# Designing a minibinder against a lipocalin-like protein

The target is a lipocalin-like domain-containing protein from Bacteroidota, possibly represented here by a single domain.

Target sequence: MNTMTHRFYTLFLYLALCTWATSCSKDKPAPTPEPTAEELILGKWYIHKITKPDGSVHEPANDCEKGSFYKFDDENEITSVNYYLDGDECQRSIGAGDFLLADNGKKLVVTTSDGVATTIDVLTLNESTLELKIEGDTIYLKKND

The binder has 82 residues and starts as: NIIIILESFLESFLRRRKDGDDDDDEEYVLLFHRLAKLVKKAEDANKDEDKIIQAIQRVFYLLEQGKSPKEIEAEFERILSQ

Structure prediction before any mutation:
Amino acid sequence: MNTMTHRFYTLFLYLALCTWATSCSKDKPAPTPEPTAEELILGKWYIHKITKPDGSVHEPANDCEKGSFYKFDDENEITSVNYYLDGDECQRSIGAGDFLLADNGKKLVVTTSDGVATTIDVLTLNESTLELKIEGDTIYLKKND
Amino acid sequence: NIIIILESFLESFLRRRKDGDDDDDEEYVLLFHRLAKLVKKAEDANKDEDKIIQAIQRVFYLLEQGKSPKEIEAEFERILSQ
């Protein structure tokens, strides 16, 4: 064995011993690859509540309004659908735009057809939860139901 | 204003549709978003306003014929490129 190979094996064994001493959790399944923000944001996100800067909370008042959502598609288009009661009829208001994620998924830029862009803070994005901050308002969205 | 004409027609078109699949309504809102972008681009390029109106009238006709959003967008672009 030459001197370089011996030093390499000695250093490698030292690192392996440190790994063994800190690995108390055994037999865990291999983690699946984490989805990107671009993969996570796709689909329908139902509006759960909106918190205003003054701390007031606005929630869907009825079954009609609970259906309100944002939808992000794989062509970088966003749809906003707001349901509301007009008497006993469920009415809707629909908007659309182009979106992109920036700043490693911490910013969402929405551009309307007139070319006006709005930058939105992404406070939370995971498989079930989307939290957006828009001009001081915080919009809490859920992926399902 | 041409964009206002588009928005007014979209509202009227969606009102005339029966209660049904909300996914279909989203598809038309997205179509009109794309058309509004093309109108703005054409206006910014000083395209002939009569050509833009002709393209919009063709869109209205194709919608009433039940053509797909993709077919309608393609025809709109074709007319504006002439």

The site is mostly a surface of strands. The target's Phe69, Thr79, Val81 and Ile94 form an uncharged patch, surrounded by Lys44, Lys71, Arg92 and the acidic Glu77 and Asp98. The binder lays its second helix across this surface.

All structures and all verdicts on binding here come from computed predictions, and none is measured. Each round swaps binder residues in the parent, the best design so far, and is compared with it.

## 1. What happens when Glu26 changes to Arg?

Predicted affinity rises sharply, and this becomes the parent. Glu26 touches the target's Phe69 and Thr79 and forms a salt bridge with Lys71. Arg keeps the first two contacts, hydrogen-bonds to Thr79 and also lies against Lys71, Val81 and Ile94. Covering more of the patch with its long chain seems to outweigh having a like charge near Lys71.

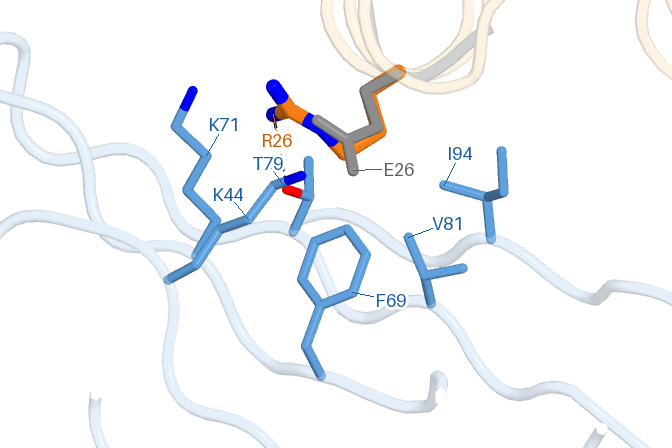
Glu26 (old, gray) to Arg (new, orange), with the target's Phe69, Lys71, Thr79, Val81 and Ile94 in blue. The close-ups each come from a single predicted structure, whose polar contacts are dashed; the text counts only contacts that most of the models share.

## 2. How does Arg26 to Met fare?

Predicted binding is essentially unchanged, so Arg stays. Met still covers the target's Phe69, Lys71, Thr79 and Val81, giving up Ile94 and the hydrogen bond but avoiding the like charge. This suggests that nonpolar contact matters more here than positive charge.

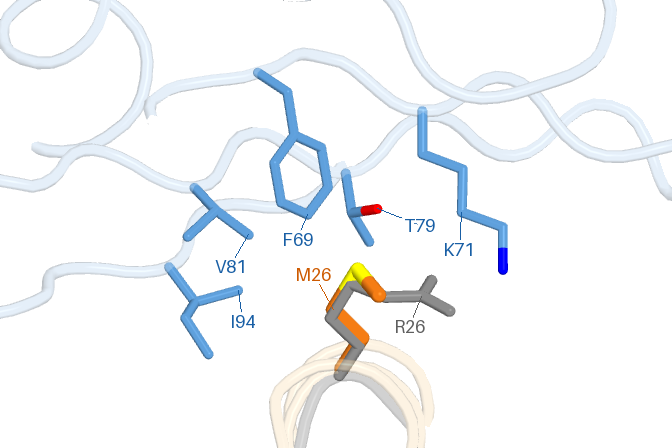
Arg26 to Met, beside the target's Phe69, Thr79 and Val81.

## 3. What does Val29 to Ser do?

The modelled interaction gets much weaker. Val rests on the target's Ile94 and Gly95, while Ser reaches only Ile94. A small polar group is probably a poor partner for that greasy side chain.

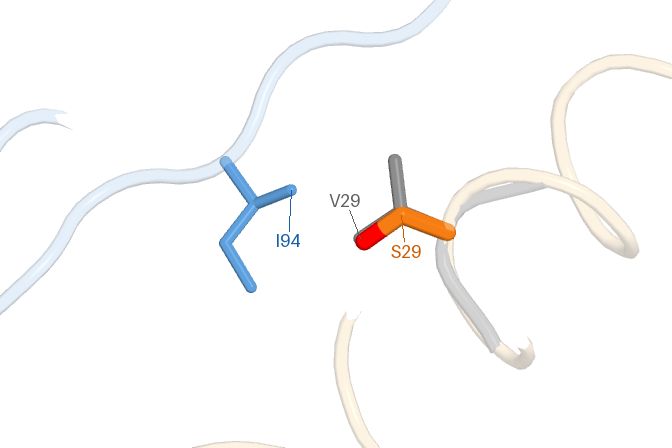
Val29 to Ser, next to the target's Ile94.

## 4. What comes of Gly20 to Ile, Leu30 to Glu and His33 to Gly?

The variant comes out far behind in the prediction, with no reliable placement on the target. Gly removes a ring that spans the target's Ala96, Gly97, Thr112 and Ser113 and hydrogen-bonds to Asp98. Glu30 would bring an acid up to Glu77, and Ile20 replaces a flexible loop residue. Any of these could contribute.

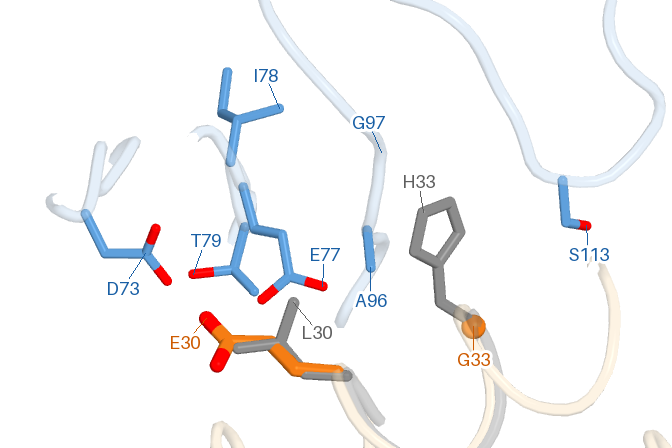
His33 to Gly and Leu30 to Glu, overlaid on the parent's pose near the target's Glu77, Thr79 and Ala96.

## 5. How do Arg26 to Asn, Ala36 to Glu and Lys40 to Glu combine?

The combination is far inferior by the score. Of the target residues that Arg covers, Asn keeps only Thr79. Glu36 gains a hydrogen bond to Ser113, while Glu40 sits against Asp114, acid to acid. Lost packing and repulsion are both plausible causes, and this round cannot separate them.

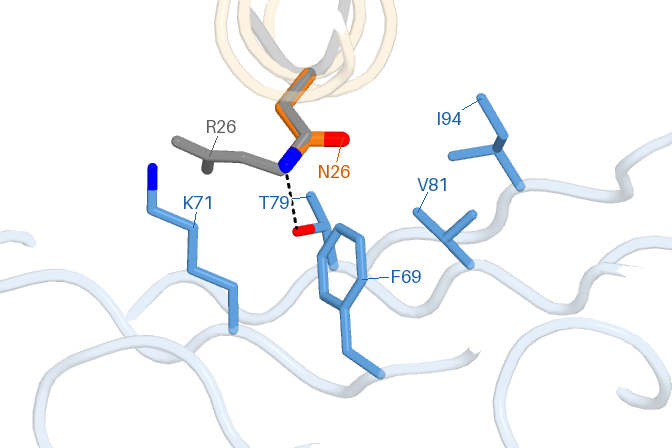
Arg26 to Asn, with the target's Phe69, Thr79 and Ile94.

## 6. What follows from Leu30 to Phe?

Predicted affinity falls steeply. Leu fits against the target's Glu77 and Thr79, but with Phe the model finds no dependable binding arrangement. The rigid ring may be too bulky for this space.

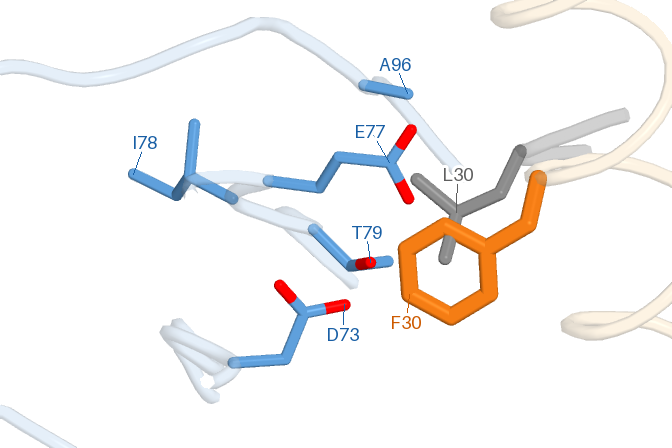
Leu30 to Phe, near the target's Glu77 and Thr79.

## 7. Where does Arg26 to Leu leave the design?

It comes out about level in the prediction, and the parent stands. Leu touches only the target's Phe69 and Thr79, but new salt bridges may compensate, from binder Asp23 to Lys44 and Lys71 and from binder Arg34 to Glu75. Glu26 touches the same two residues in the starting design, so an uncharged side chain seems to suit this spot better than an acid.

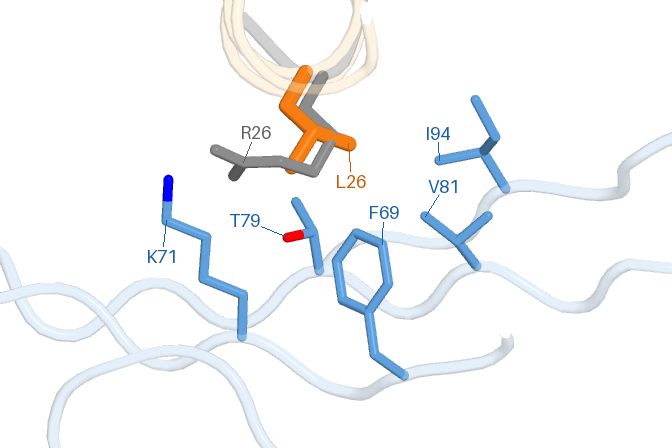
Arg26 to Leu, by the target's Phe69 and Thr79.

## 8. What is the effect of Asp22 to Phe?

Predicted binding is greatly reduced. Asp hydrogen-bonds to the target's Tyr83 and pairs with Arg92. Phe gives up both and settles on Phe69, Val81 and Ile94. The binder shifts, and its Arg26 loses Phe69 and Val81, so the ring appears to compete for a surface that is already occupied.

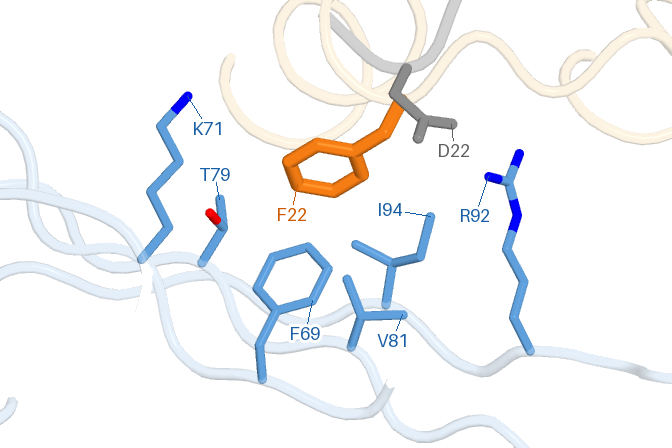
Asp22 to Phe, among the target's Phe69, Val81, Arg92 and Ile94.

## 9. How does Lys37 to Asn turn out?

The modelled interaction gets weaker. Lys forms a salt bridge with the target's Asp98 and leans on Ser113. The shorter, neutral Asn offers only a hydrogen bond to Asp98, apparently an incomplete substitute.

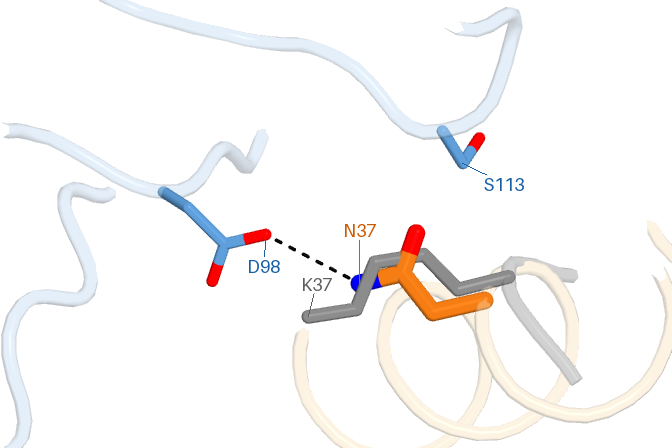
Lys37 to Asn, with the target's Asp98 and Ser113.

## 10. What about Asp22 to Ser, Asp23 to Asn and Leu30 to Thr?

This design is markedly inferior by the score, and its position on the target is uncertain. Two acids vanish near the target's Arg92 and Lys44, and a smaller side chain replaces the Leu that meets Glu77 and Thr79. No single swap can be assigned the loss.

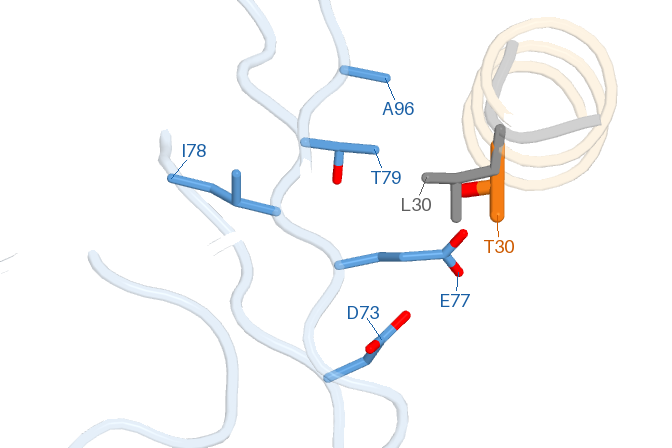
Leu30 to Thr, overlaid on the parent's pose near the target's Glu77 and Thr79.

## 11. What happens with Arg26 to Trp?

Predicted affinity falls a long way. Despite its size, Trp touches only the target's Lys71 and Thr79, missing Phe69, Val81 and Ile94, and binder Leu30 loses Thr79. A broad, stiff ring probably cannot settle onto the patch as an aliphatic chain can.

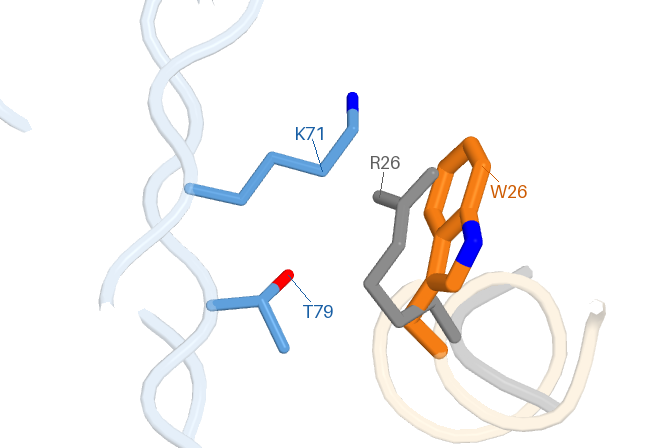
Arg26 to Trp, beside the target's Lys71 and Thr79.

## 12. How do Asp22 to Thr, Val29 to Asn and Ala36 to Leu fare?

Together they come out far behind in the prediction, without a trustworthy pose. Thr removes the charge that pairs with the target's Arg92, and Asn puts a polar group where Val meets Ile94. The latter echoes round 3, though this round isolates none of its swaps.

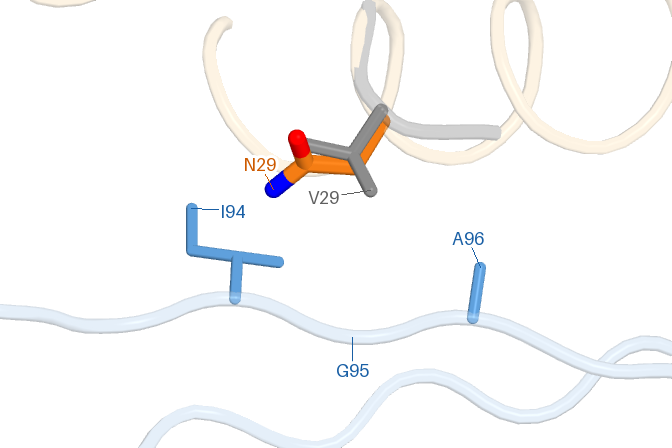
Val29 to Asn, overlaid on the parent's pose by the target's Ile94 and Gly95.

## 13. What does Arg26 to Asp do?

The modelled interaction becomes far weaker. Asp forms a salt bridge with the target's Lys71 but loses all of Arg's packing, and binder Val29, Leu30 and His33 each shed a contact. As with the original Glu, pairing with Lys71 seems a poor trade for covering the patch.

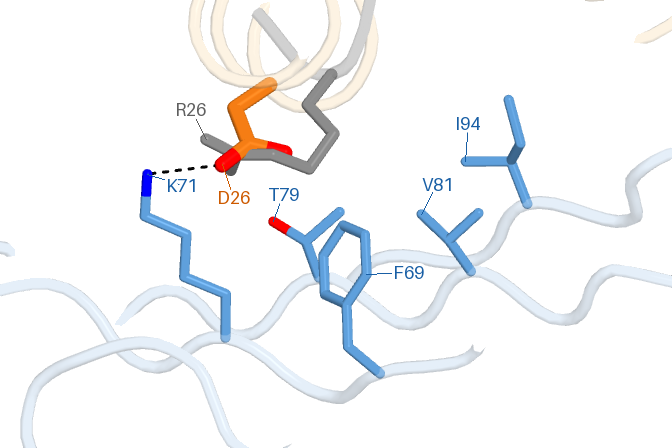
Arg26 to Asp, with the target's Phe69, Lys71 and Thr79.

## 14. What comes of Arg34 to Leu?

Predicted binding is heavily reduced. Arg forms a salt bridge with the target's Glu77, whereas Leu makes no lasting contact. That charge pair is probably an important anchor.

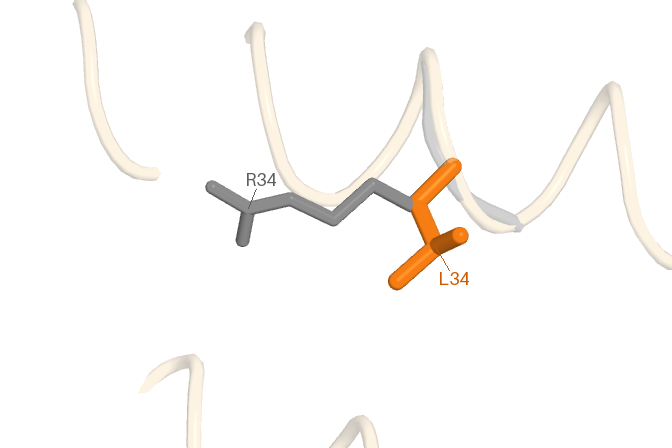
Arg34 to Leu, with no target residue close enough to be drawn.

## 15. How does Gly20 to Glu compare?

Predicted binding is about the same, and Gly is kept. This loop position only grazes the target's Arg92, and Glu finds no consistent partner, so the added charge seems to go unused.

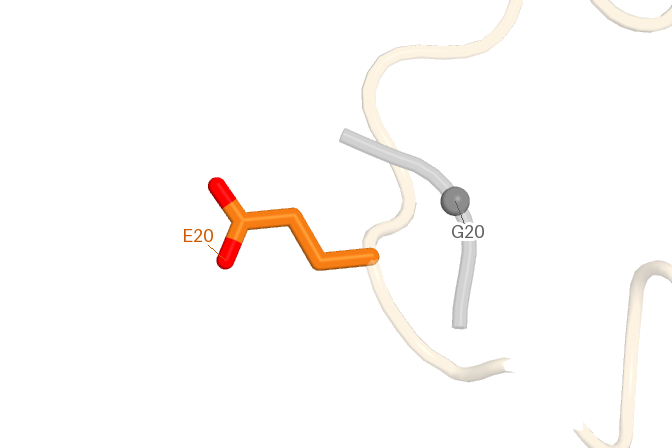
Gly20 to Glu, with no target residue near enough to show.

## 16. What follows from Arg34 to Lys?

The variant is inferior by the score. Lys retains the salt bridge with the target's Glu77, so the contacts alone do not explain the drop. Arg's longer reach and broader charged tip may grip the carboxylate better.

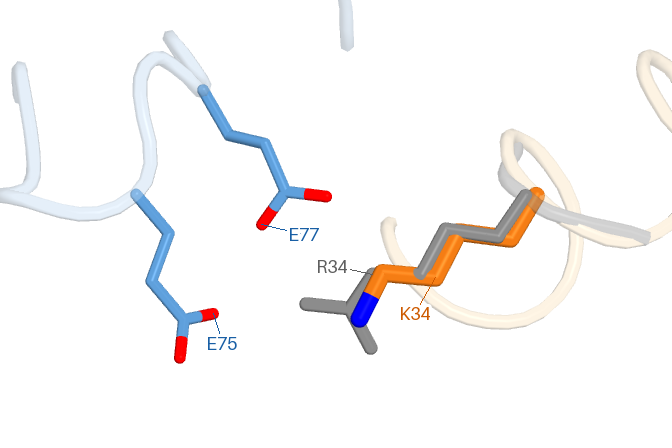
Arg34 to Lys, near the target's Glu75 and Glu77.

## 17. What is the effect of Asp22 to Glu?

Predicted binding is improved, making this the new parent. Asp's polar bonds to the target's Tyr83 and Arg92 give way to a salt bridge with Lys44 and packing against Phe69 and Arg92. The backbone of binder Gly20 also gains a hydrogen bond to Arg92. One extra methylene seems to let the acid reach Lys44 without displacing binder Arg26.

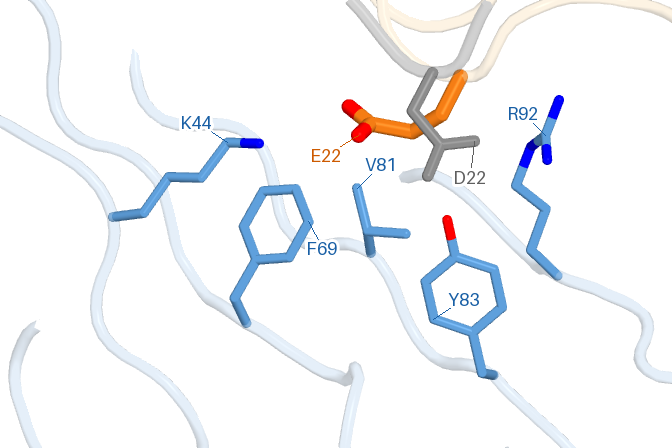
Asp22 to Glu, among the target's Lys44, Phe69, Tyr83 and Arg92.

## 18. Where does Ala36 to Leu leave the design?

Predicted affinity holds roughly steady, so the swap is not carried forward. Leu rests on the target's Ser113, which Ala only brushes, but nonpolar contact with this small polar loop residue apparently adds little.

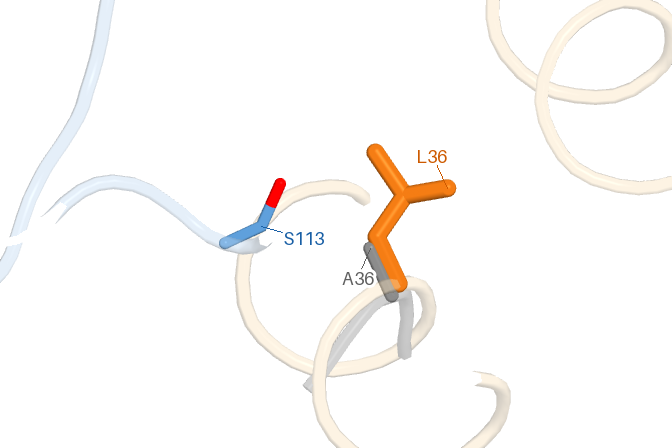
Ala36 to Leu, next to the target's Ser113.

## 19. How do Tyr28 to Val, Ala36 to Ser and Lys40 to Ile combine?

The trio comes out ahead in the prediction and is kept. Position 28 has no regular target contact before or after, Ser36 only skims the target's Ser113, and Ile40 lies against Asp114 as Lys does. Binder Glu22 gains a hydrogen bond to Tyr83 and stops packing against Arg92. These contacts do not clearly explain the gain, and no one swap can take the credit.

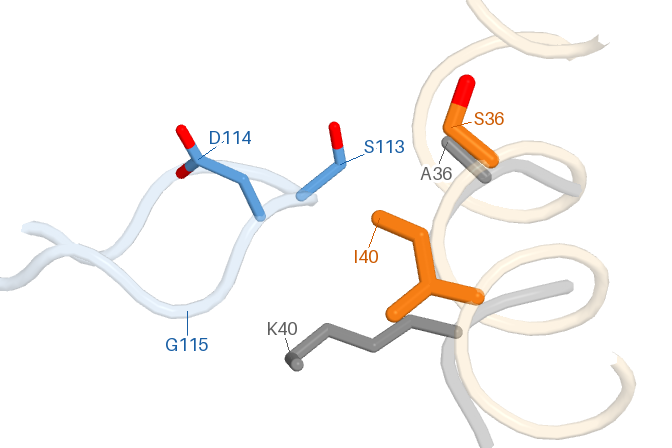
Lys40 to Ile and Ala36 to Ser, by the target's Ser113 and Asp114.

## What does this target want from a binder?

The best design overall comes from round 19 and is far superior to the start by the score, with a confidently predicted interface. It carries Glu26 to Arg, Asp22 to Glu, Tyr28 to Val, Ala36 to Ser and Lys40 to Ile.

Final sequence: NIIIILESFLESFLRRRKDGDEDDDREVVLLFHRLSKLVIKAEDANKDEDKIIQAIQRVFYLLEQGKSPKEIEAEFERILSQ

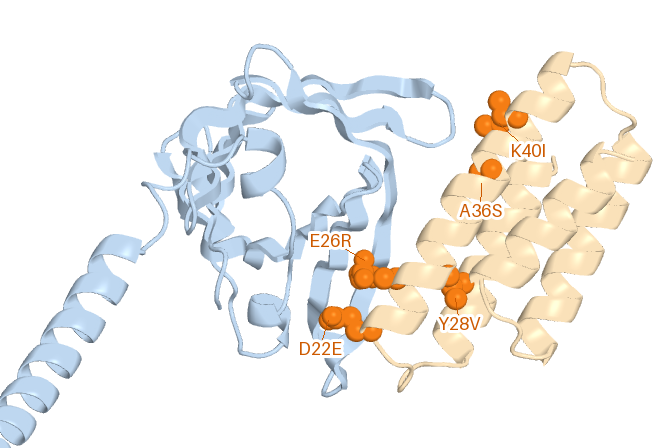
The final complex, with the target pale blue, the binder pale orange and side chains that differ from the start as orange spheres.

The predictions favor a helix with a nonpolar middle and matched charges on either side. Binder position 26 does best with Arg, Met or Leu lying across the target's Phe69 and Thr79. Beside it, they favor Val29 against Ile94 and Leu30 against Glu77 and Thr79. His33 makes broad contact around Asp98, though it is never tested alone.

Among the charged positions, they prefer Glu22 reaching the target's Lys44 and Tyr83, Arg34 pairing with Glu77, and Lys37 pairing with Asp98. Positions 20 and 36 tolerate the single swaps tried.

The predictions argue against acids or Trp at 26, Phe at 22 or 30, Ser at 29, and removing the positive charge at 34 or 37. Even Lys falls short of Arg at 34, so shape appears to matter alongside charge.